# Designing a minibinder for bacterial dihydroorotate dehydrogenase

How can a small helical protein grip a surface where acidic and basic side chains lie side by side? This site on bacterial dihydroorotate dehydrogenase mixes such charges with nonpolar patches and exposed backbone, so a side chain that suits one neighbor may repel the next.

Target sequence: MSKEKYCLVYITTKDKDEAKKIGFELVSNRLAAGVNIIDKLESIYWWEGKVQNGSEALLIAKTKESIVPALIEKVKSLHSYEVPCVVSLPINEGSHDFLKWIDNEVN

Starting binder sequence: SKRFIRWAERLIARIEEAIEKANVKKAKIARIKLEAFETQLEKLKKKVKEAGDDSKELKKLIKRIEKLIKKFKKLVKKYEAEAAALAAQ

In silico complex, binder last:
């Protein structure tokens, strides 16, 4: 088997319901082995020349680097935001059984 | 207007990249991307209609996206058939 690289994908969503919807679609399509959802995410950010405040949810997906482009397109198709935050974070090291689980459960 | 044009242009670029990178080993992933692009196009068309944007440039870009999706769909079908043939060996 070729050496696979694994990553987390950090996704912010409008609310918990959107995170659940997107998360379910990612897992059921084998684009992620699993997801974590954190509901009460407070956000402070620059938007249209002003500092904004917001309440959001966080969705973290566990997947392979090779799948990330398809995962991003799927998120964009489902996401309510015009410019959604969906970015990958490489997993440099992880427990062997956990990384094997990711490899086994995604395309 | 300019926001929708940028959205369309970015979508074009991503479809073009997906066409270039598709292969028989990744036929399932290509299918998922194709369906996501189809949904993203319908989403763009809906937003453009809601905004009442009649831009000729935008209409041309949307037609180009439709052509690229047709091209990508044909390619995905080809790789799916090849993947199925390999699995039958």

The structures, and the score used to judge each change, are predicted rather than measured.

At the start, binder helix 1 presents R3 and W7 to target E82, and R14 to target E73 and K76. Binder helix 2 runs from target N107 and L31, past P69, A70 and E73, to S77 and H79. Each candidate is made from and compared with the current lead, initially the starting binder.

## Candidate 1

Problem: What follows from W7Q in binder helix 1 and A36N in helix 2?

Solution: The pair is computed to be strongly unfavorable. Binder W7 rests against target E82, and binder A36 against target E73, but the candidate cannot be placed reliably. Lost aromatic surface or crowding at position 36 could be responsible.

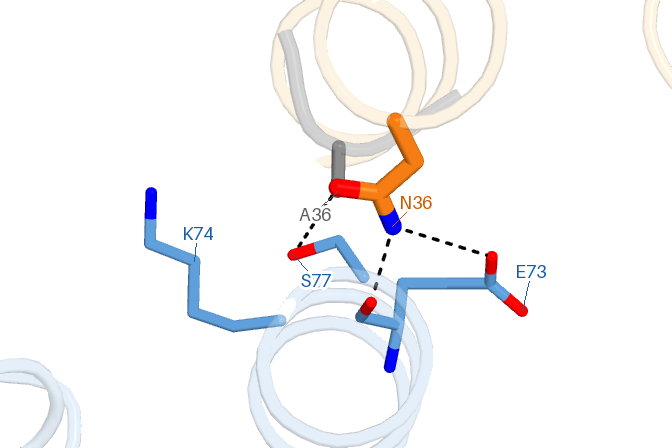
Binder change A36N, with the old side chain gray, the new one orange, and target E73, K74 and S77 blue. In every panel, a dashed line is a polar contact in that particular model; the text counts only contacts that most of the models share.

## Candidate 2

Problem: How does the binder fare when R14A and A36G trim both helices?

Solution: It is far inferior by the score, and its position becomes uncertain. Alanine cannot keep the salt bridge from binder R14 to target E73, while glycine removes a methyl group lying against that glutamate. Either loss may matter.

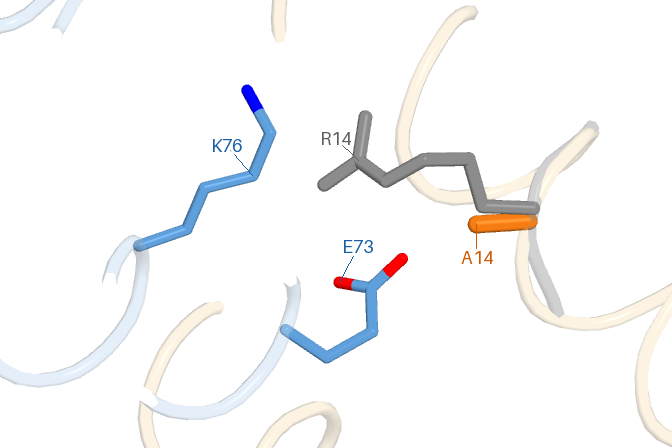
Binder change R14A, laid onto the earlier design's pose, with target E73 and K76.

## Candidate 3

Problem: What does R10G alone do in binder helix 1?

Solution: The change is computed to be favorable and enters the current lead. Neither arginine nor glycine touches the target consistently here, so the contacts do not explain the gain.

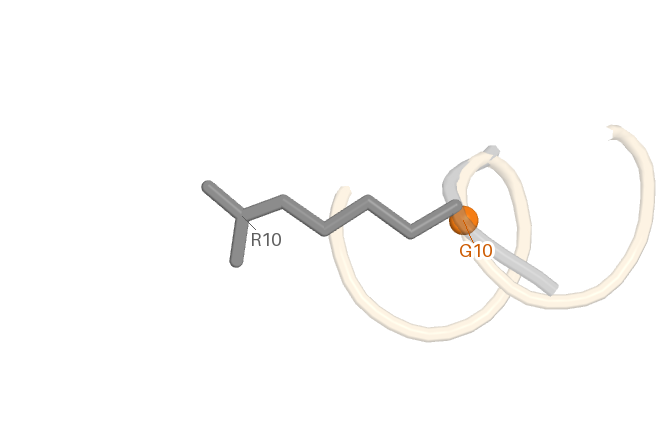
Binder change R10G, with no target residue near enough to draw.

## Candidate 4

Problem: What happens when K28R and K33A replace lysines in binder helix 2?

Solution: The candidate is superior by the score, and both changes carry forward. Binder K28 only grazes target N107, whereas R28 hydrogen-bonds to the backbone of target N29 and R30. Binder A33 gives up most of the packing on target P69 and A70, and binder I29 leaves target N107. Arginine's branched donor group suits backbone carbonyls and may outweigh those losses, though neither change is tested alone.

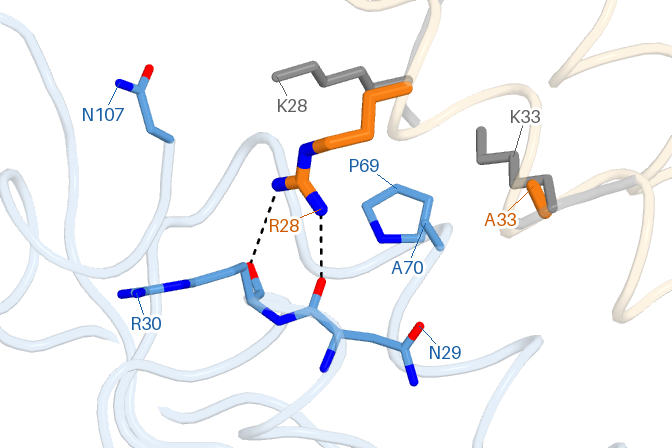
Binder changes K28R and K33A with target N29, R30, P69, A70 and N107.

## Candidate 5

Problem: How do I32L and K43Q in binder helix 2 compare with the current lead?

Solution: Together they are computed to be unfavorable. Binder L32 keeps target L31 and adds N29. Binder Q43 bonds to the backbone of target S77 instead of K76 and H79, and binder W7 slips off target E82. The losses at this end plausibly outweigh the added packing.

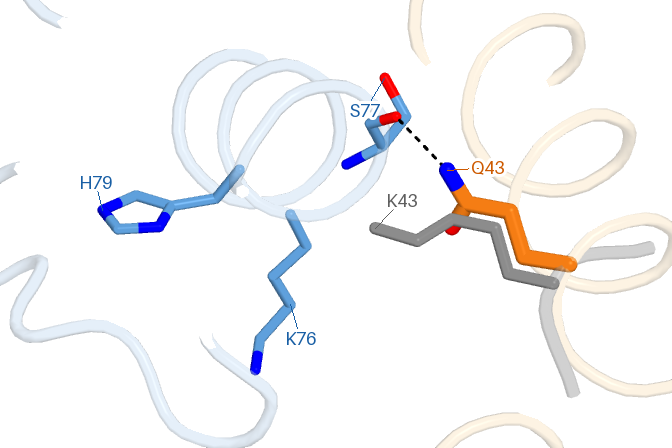
Binder change K43Q with target K76, S77 and H79.

## Candidate 6

Problem: What if R28A and A36R relocate an arginine along binder helix 2?

Solution: By the score this is far inferior, with no dependable binding arrangement. Binder A28 cannot reproduce arginine's bonds to the backbone of target N29 and R30, and binder R36 probably crowds the target helix around E73.

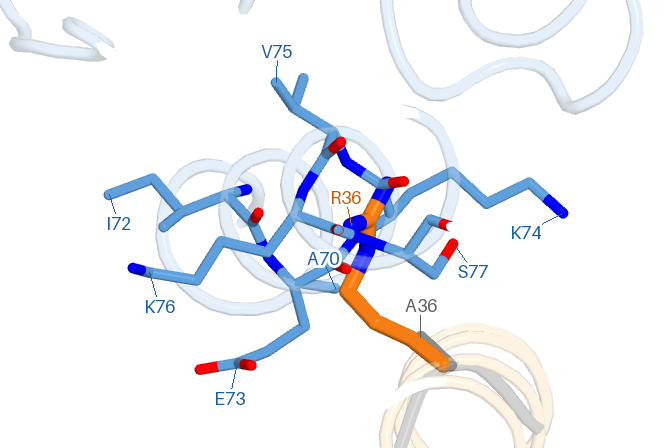
Binder change A36R, laid onto the earlier design's pose, with target residues including A70, E73, K74 and S77.

## Candidate 7

Problem: What is the effect of I32D with Q40N in binder helix 2?

Solution: It is computed to be highly unfavorable, leaving the complex poorly defined. Aspartate puts a charge where binder I32 meets nonpolar target L31. Asparagine may be too short to reach target E73, K76 and S77 as binder Q40 does.

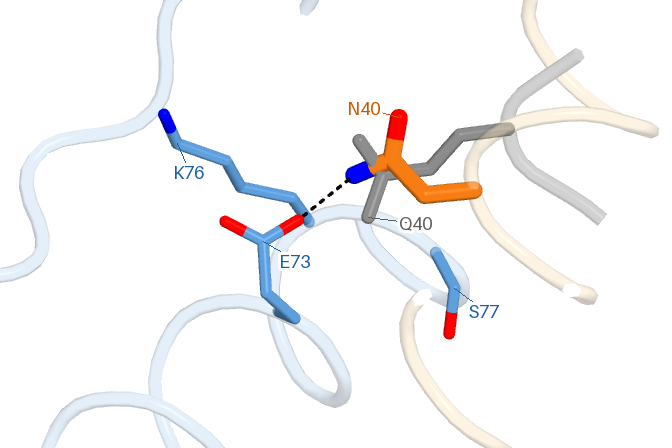
Binder change Q40N with target E73, K76 and S77.

## Candidate 8

Problem: How does the binder respond to the aromatic changes R3F and Q40Y?

Solution: The result is far inferior by the score, and no trustworthy placement emerges. Phenylalanine cannot form binder R3's salt bridge with target E82, and a rigid tyrosine may fit poorly where binder Q40 hydrogen-bonds to target E73.

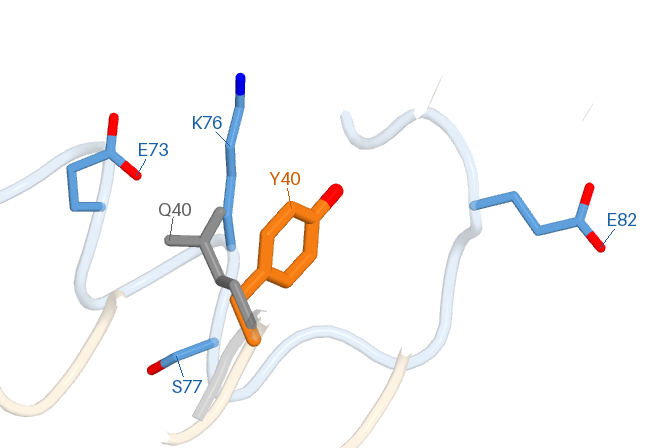
Binder change Q40Y with target E73, K76, S77 and E82.

## Candidate 9

Problem: What comes of exchanging rings through W7Y in binder helix 1?

Solution: The exchange is computed to be unfavorable. Tryptophan lies against target E82, while tyrosine hardly reaches it. This isolated change suggests that the larger ring supplies useful packing.

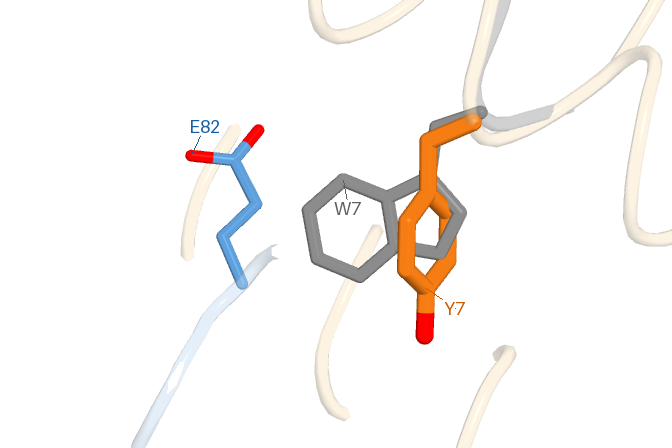
Binder change W7Y with target E82.

## Candidate 10

Problem: What do K26N in a binder loop and A33M in helix 2 produce?

Solution: They produce a candidate that is superior by the score and becomes the current lead. Binder N26 drops a marginal contact with target S66. Binder M33 settles against target P69 and A70, where alanine only brushes A70. Flexible, nonpolar methionine plausibly suits this patch, although the loop change may contribute.

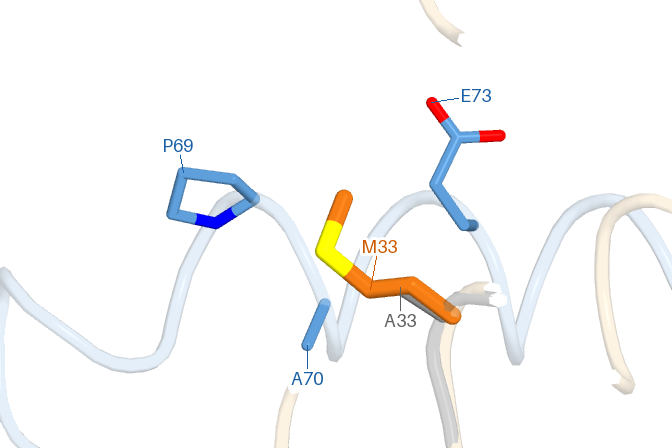
Binder change A33M with target P69, A70 and E73.

## Candidate 11

Problem: What happens when I29R and F37D add charges to binder helix 2?

Solution: The combination is computed to be strongly unfavorable and has no reliable placement. In the current lead, binder I29 touches target I67 and binder F37 covers target E73. Arginine probably suits the nonpolar partner poorly, and aspartate may repel the glutamate.

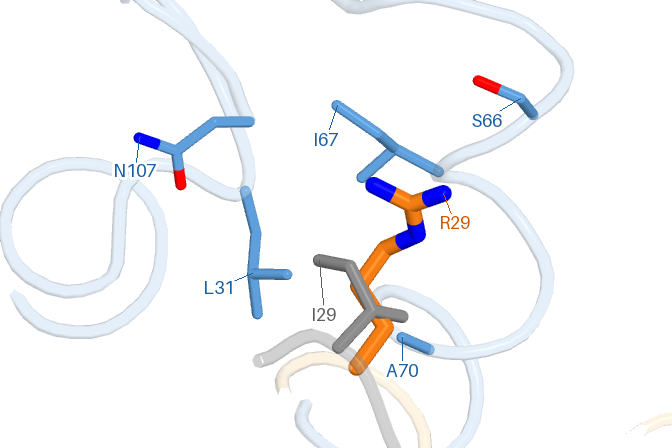
Binder change I29R with target L31, S66, I67, A70 and N107.

## Candidate 12

Problem: How do F37L and Q40F fare in binder helix 2?

Solution: They are far inferior by the score. Binder L37 still meets target E73, but binder F40 keeps only target K76, losing S77 and the hydrogen bonds to E73. Packing on target E73 is also lost by binder R14 and gained by M33. The new ring may disturb the local fit, though leucine could share the blame.

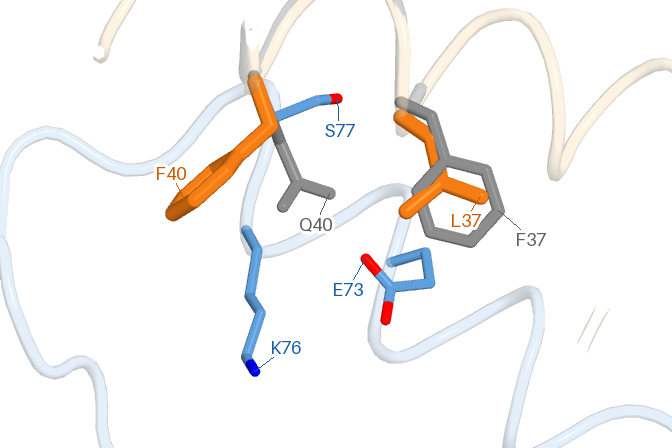
Binder changes Q40F and F37L with target E73, K76 and S77.

## Candidate 13

Problem: What does the binder change Q40L do by itself?

Solution: It is computed to be roughly neutral and is not kept. Leucine loses the hydrogen bonds to target E73 but stays against K76 and S77, while binder R14 stops packing against target K76. Shape may therefore matter more than hydrogen bonding at position 40.

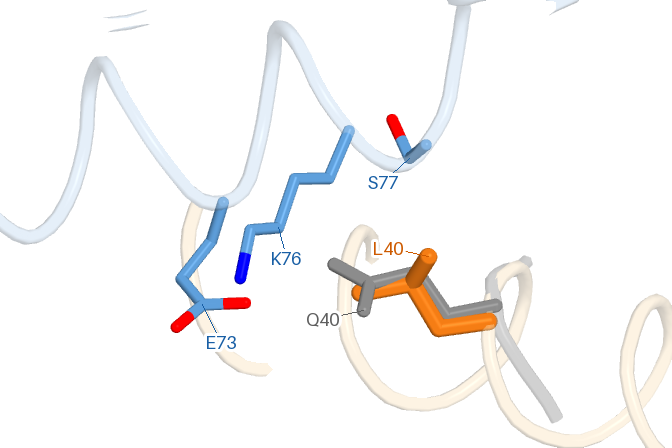
Binder change Q40L with target E73, K76 and S77.

## Candidate 14

Problem: What results from R3K in binder helix 1 and Y79M in helix 3?

Solution: The score is about level, so the current lead stands. Target E82 loses its salt bridge to binder position 3 and its packing with W7, perhaps offset by a new bond from binder K43 to the backbone of target S77. Binder position 79 has no lasting target contact either way.

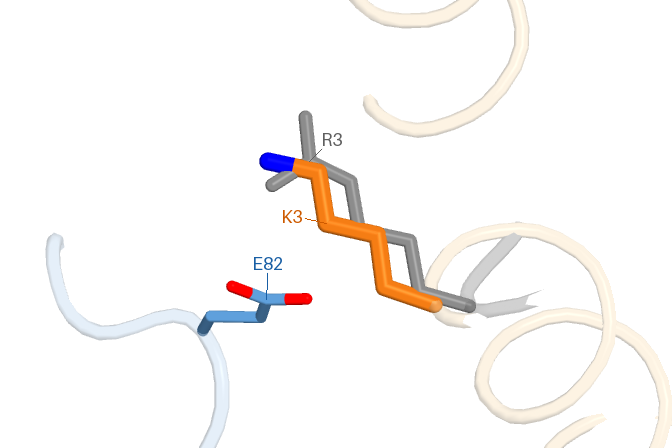
Binder change R3K with target E82.

## Candidate 15

Problem: How does R3H alone affect the binder?

Solution: The candidate is comparable by the score and is not carried forward. Histidine replaces the salt bridge to target E82 with a hydrogen bond and packing, which appear to serve about as well.

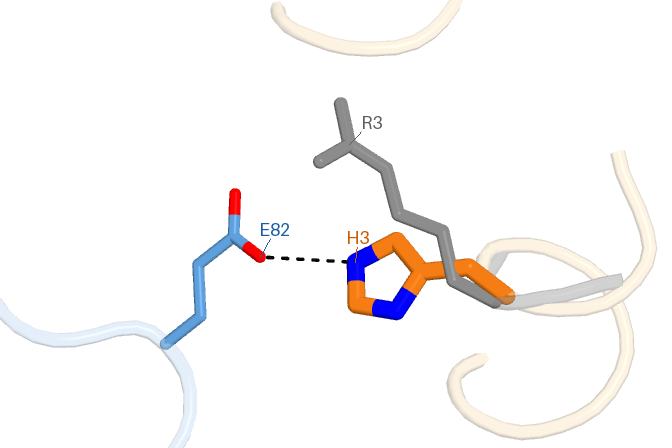
Binder change R3H with target E82.

## Candidate 16

Problem: What follows from R14D in binder helix 1 and I32H in helix 2?

Solution: The pair is computed to be highly unfavorable. Binder D14 forms a salt bridge with target K76 but faces like charge at E73, reversing arginine's situation. Binder H32 still touches target L31, though it is more polar, and binder R28 loses its bond to target N29. Pairing with target E73 may matter more than pairing with K76, but the two changes cannot be separated.

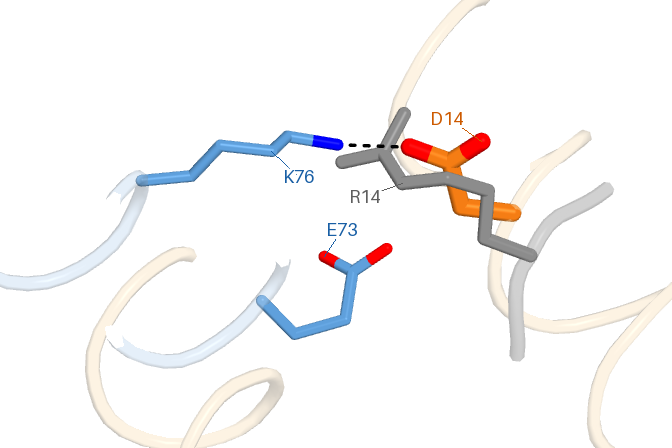
Binder change R14D with target E73 and K76.

## Candidate 17

Problem: What if R14S and Q40R move an arginine between binder helices?

Solution: This is inferior by the score. Binder S14 hydrogen-bonds to target E73, while binder R40 takes over the salt bridge and sits near positive target K76. The relocated charge apparently does not replace the combined packing and bonding of binder R14 and Q40.

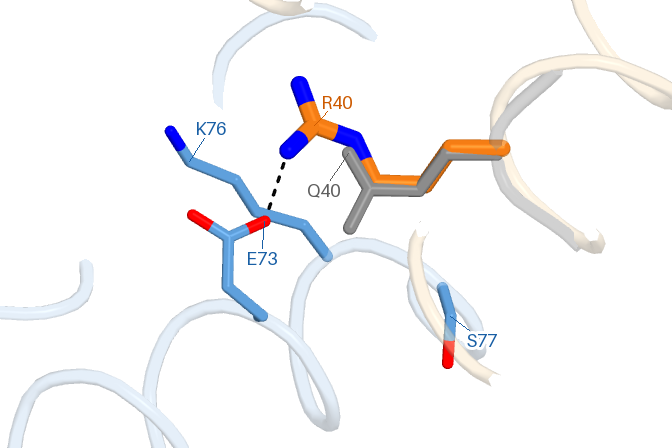
Binder change Q40R with target E73, K76 and S77.

## Candidate 18

Problem: What does the charge reversal K43E do in binder helix 2?

Solution: It is computed to be unfavorable. Lysine donates hydrogen bonds to the backbone of target K76 and H79, whereas glutamate lacks a side-chain donor and finds no stable partner, a likely cause. Binder W7 also leaves target E82, although binder R28 regains its bond to target R30.

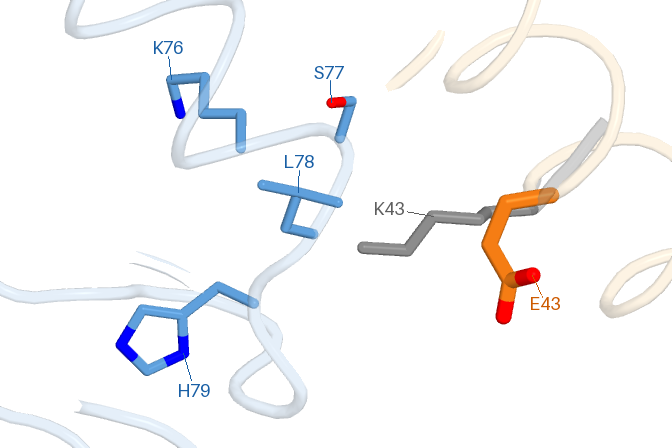
Binder change K43E with target K76, S77, L78 and H79.

## Candidate 19

Problem: How do the adjacent changes A36Q and F37R fare in binder helix 2?

Solution: They are far inferior by the score, and the prediction cannot settle on a complex. Both original residues lie against target E73. Glutamine may be too large there, and arginine may not replace the flat ring despite its complementary charge.

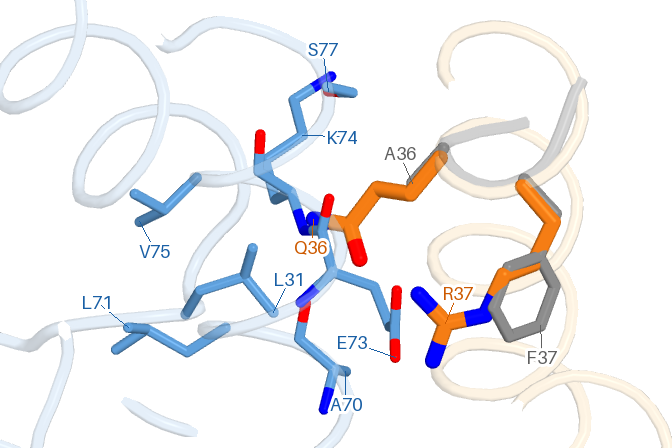
Binder changes A36Q and F37R, laid onto the earlier design's pose, with target residues including L31, A70, E73 and K74.

## What this target wants from a binder

Candidate 10 is the best overall and is far superior to the start by the score. It differs from the start by R10G, K26N, K28R and K33M, and its interface is predicted with confidence.

Final binder sequence: SKRFIRWAEGLIARIEEAIEKANVKNARIARIMLEAFETQLEKLKKKVKEAGDDSKELKKLIKRIEKLIKKFKKLVKKYEAEAAALAAQ

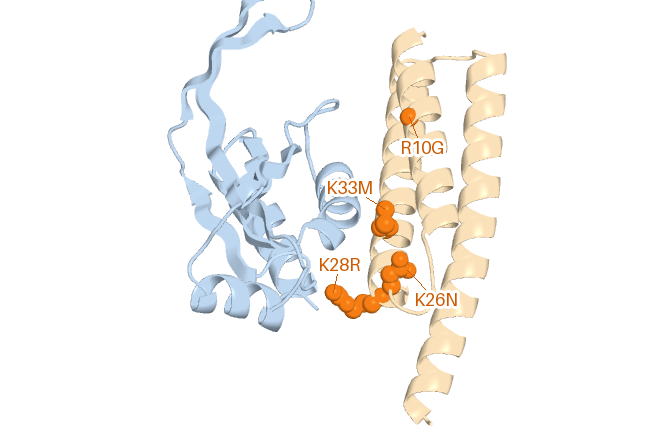
The final complex, with the target pale blue, the binder pale orange and side chains that differ from the start as orange spheres.

The predictions favor a binder helix 2 with a largely nonpolar face and hydrogen-bond donors at either end of it. Binder I29 and I32 meet target I67 and L31, binder M33 covers target P69 and A70, and binder A36 and F37 lie against target E73. Binder R28 and K43 reach the target backbone. Position 40 accepts glutamine or leucine against target K76 and S77.

On binder helix 1, the predictions favor R14 paired with target E73 and a large ring at position 7 beside target E82. Position 3 is more permissive, tolerating histidine or lysine.

The predictions disfavor tyrosine at binder position 7 and glutamate at 43. Evidence from paired changes, which is less certain, also argues against replacing A36 or R14, putting charges at 29, 32 or 37, and placing an aromatic ring at 40.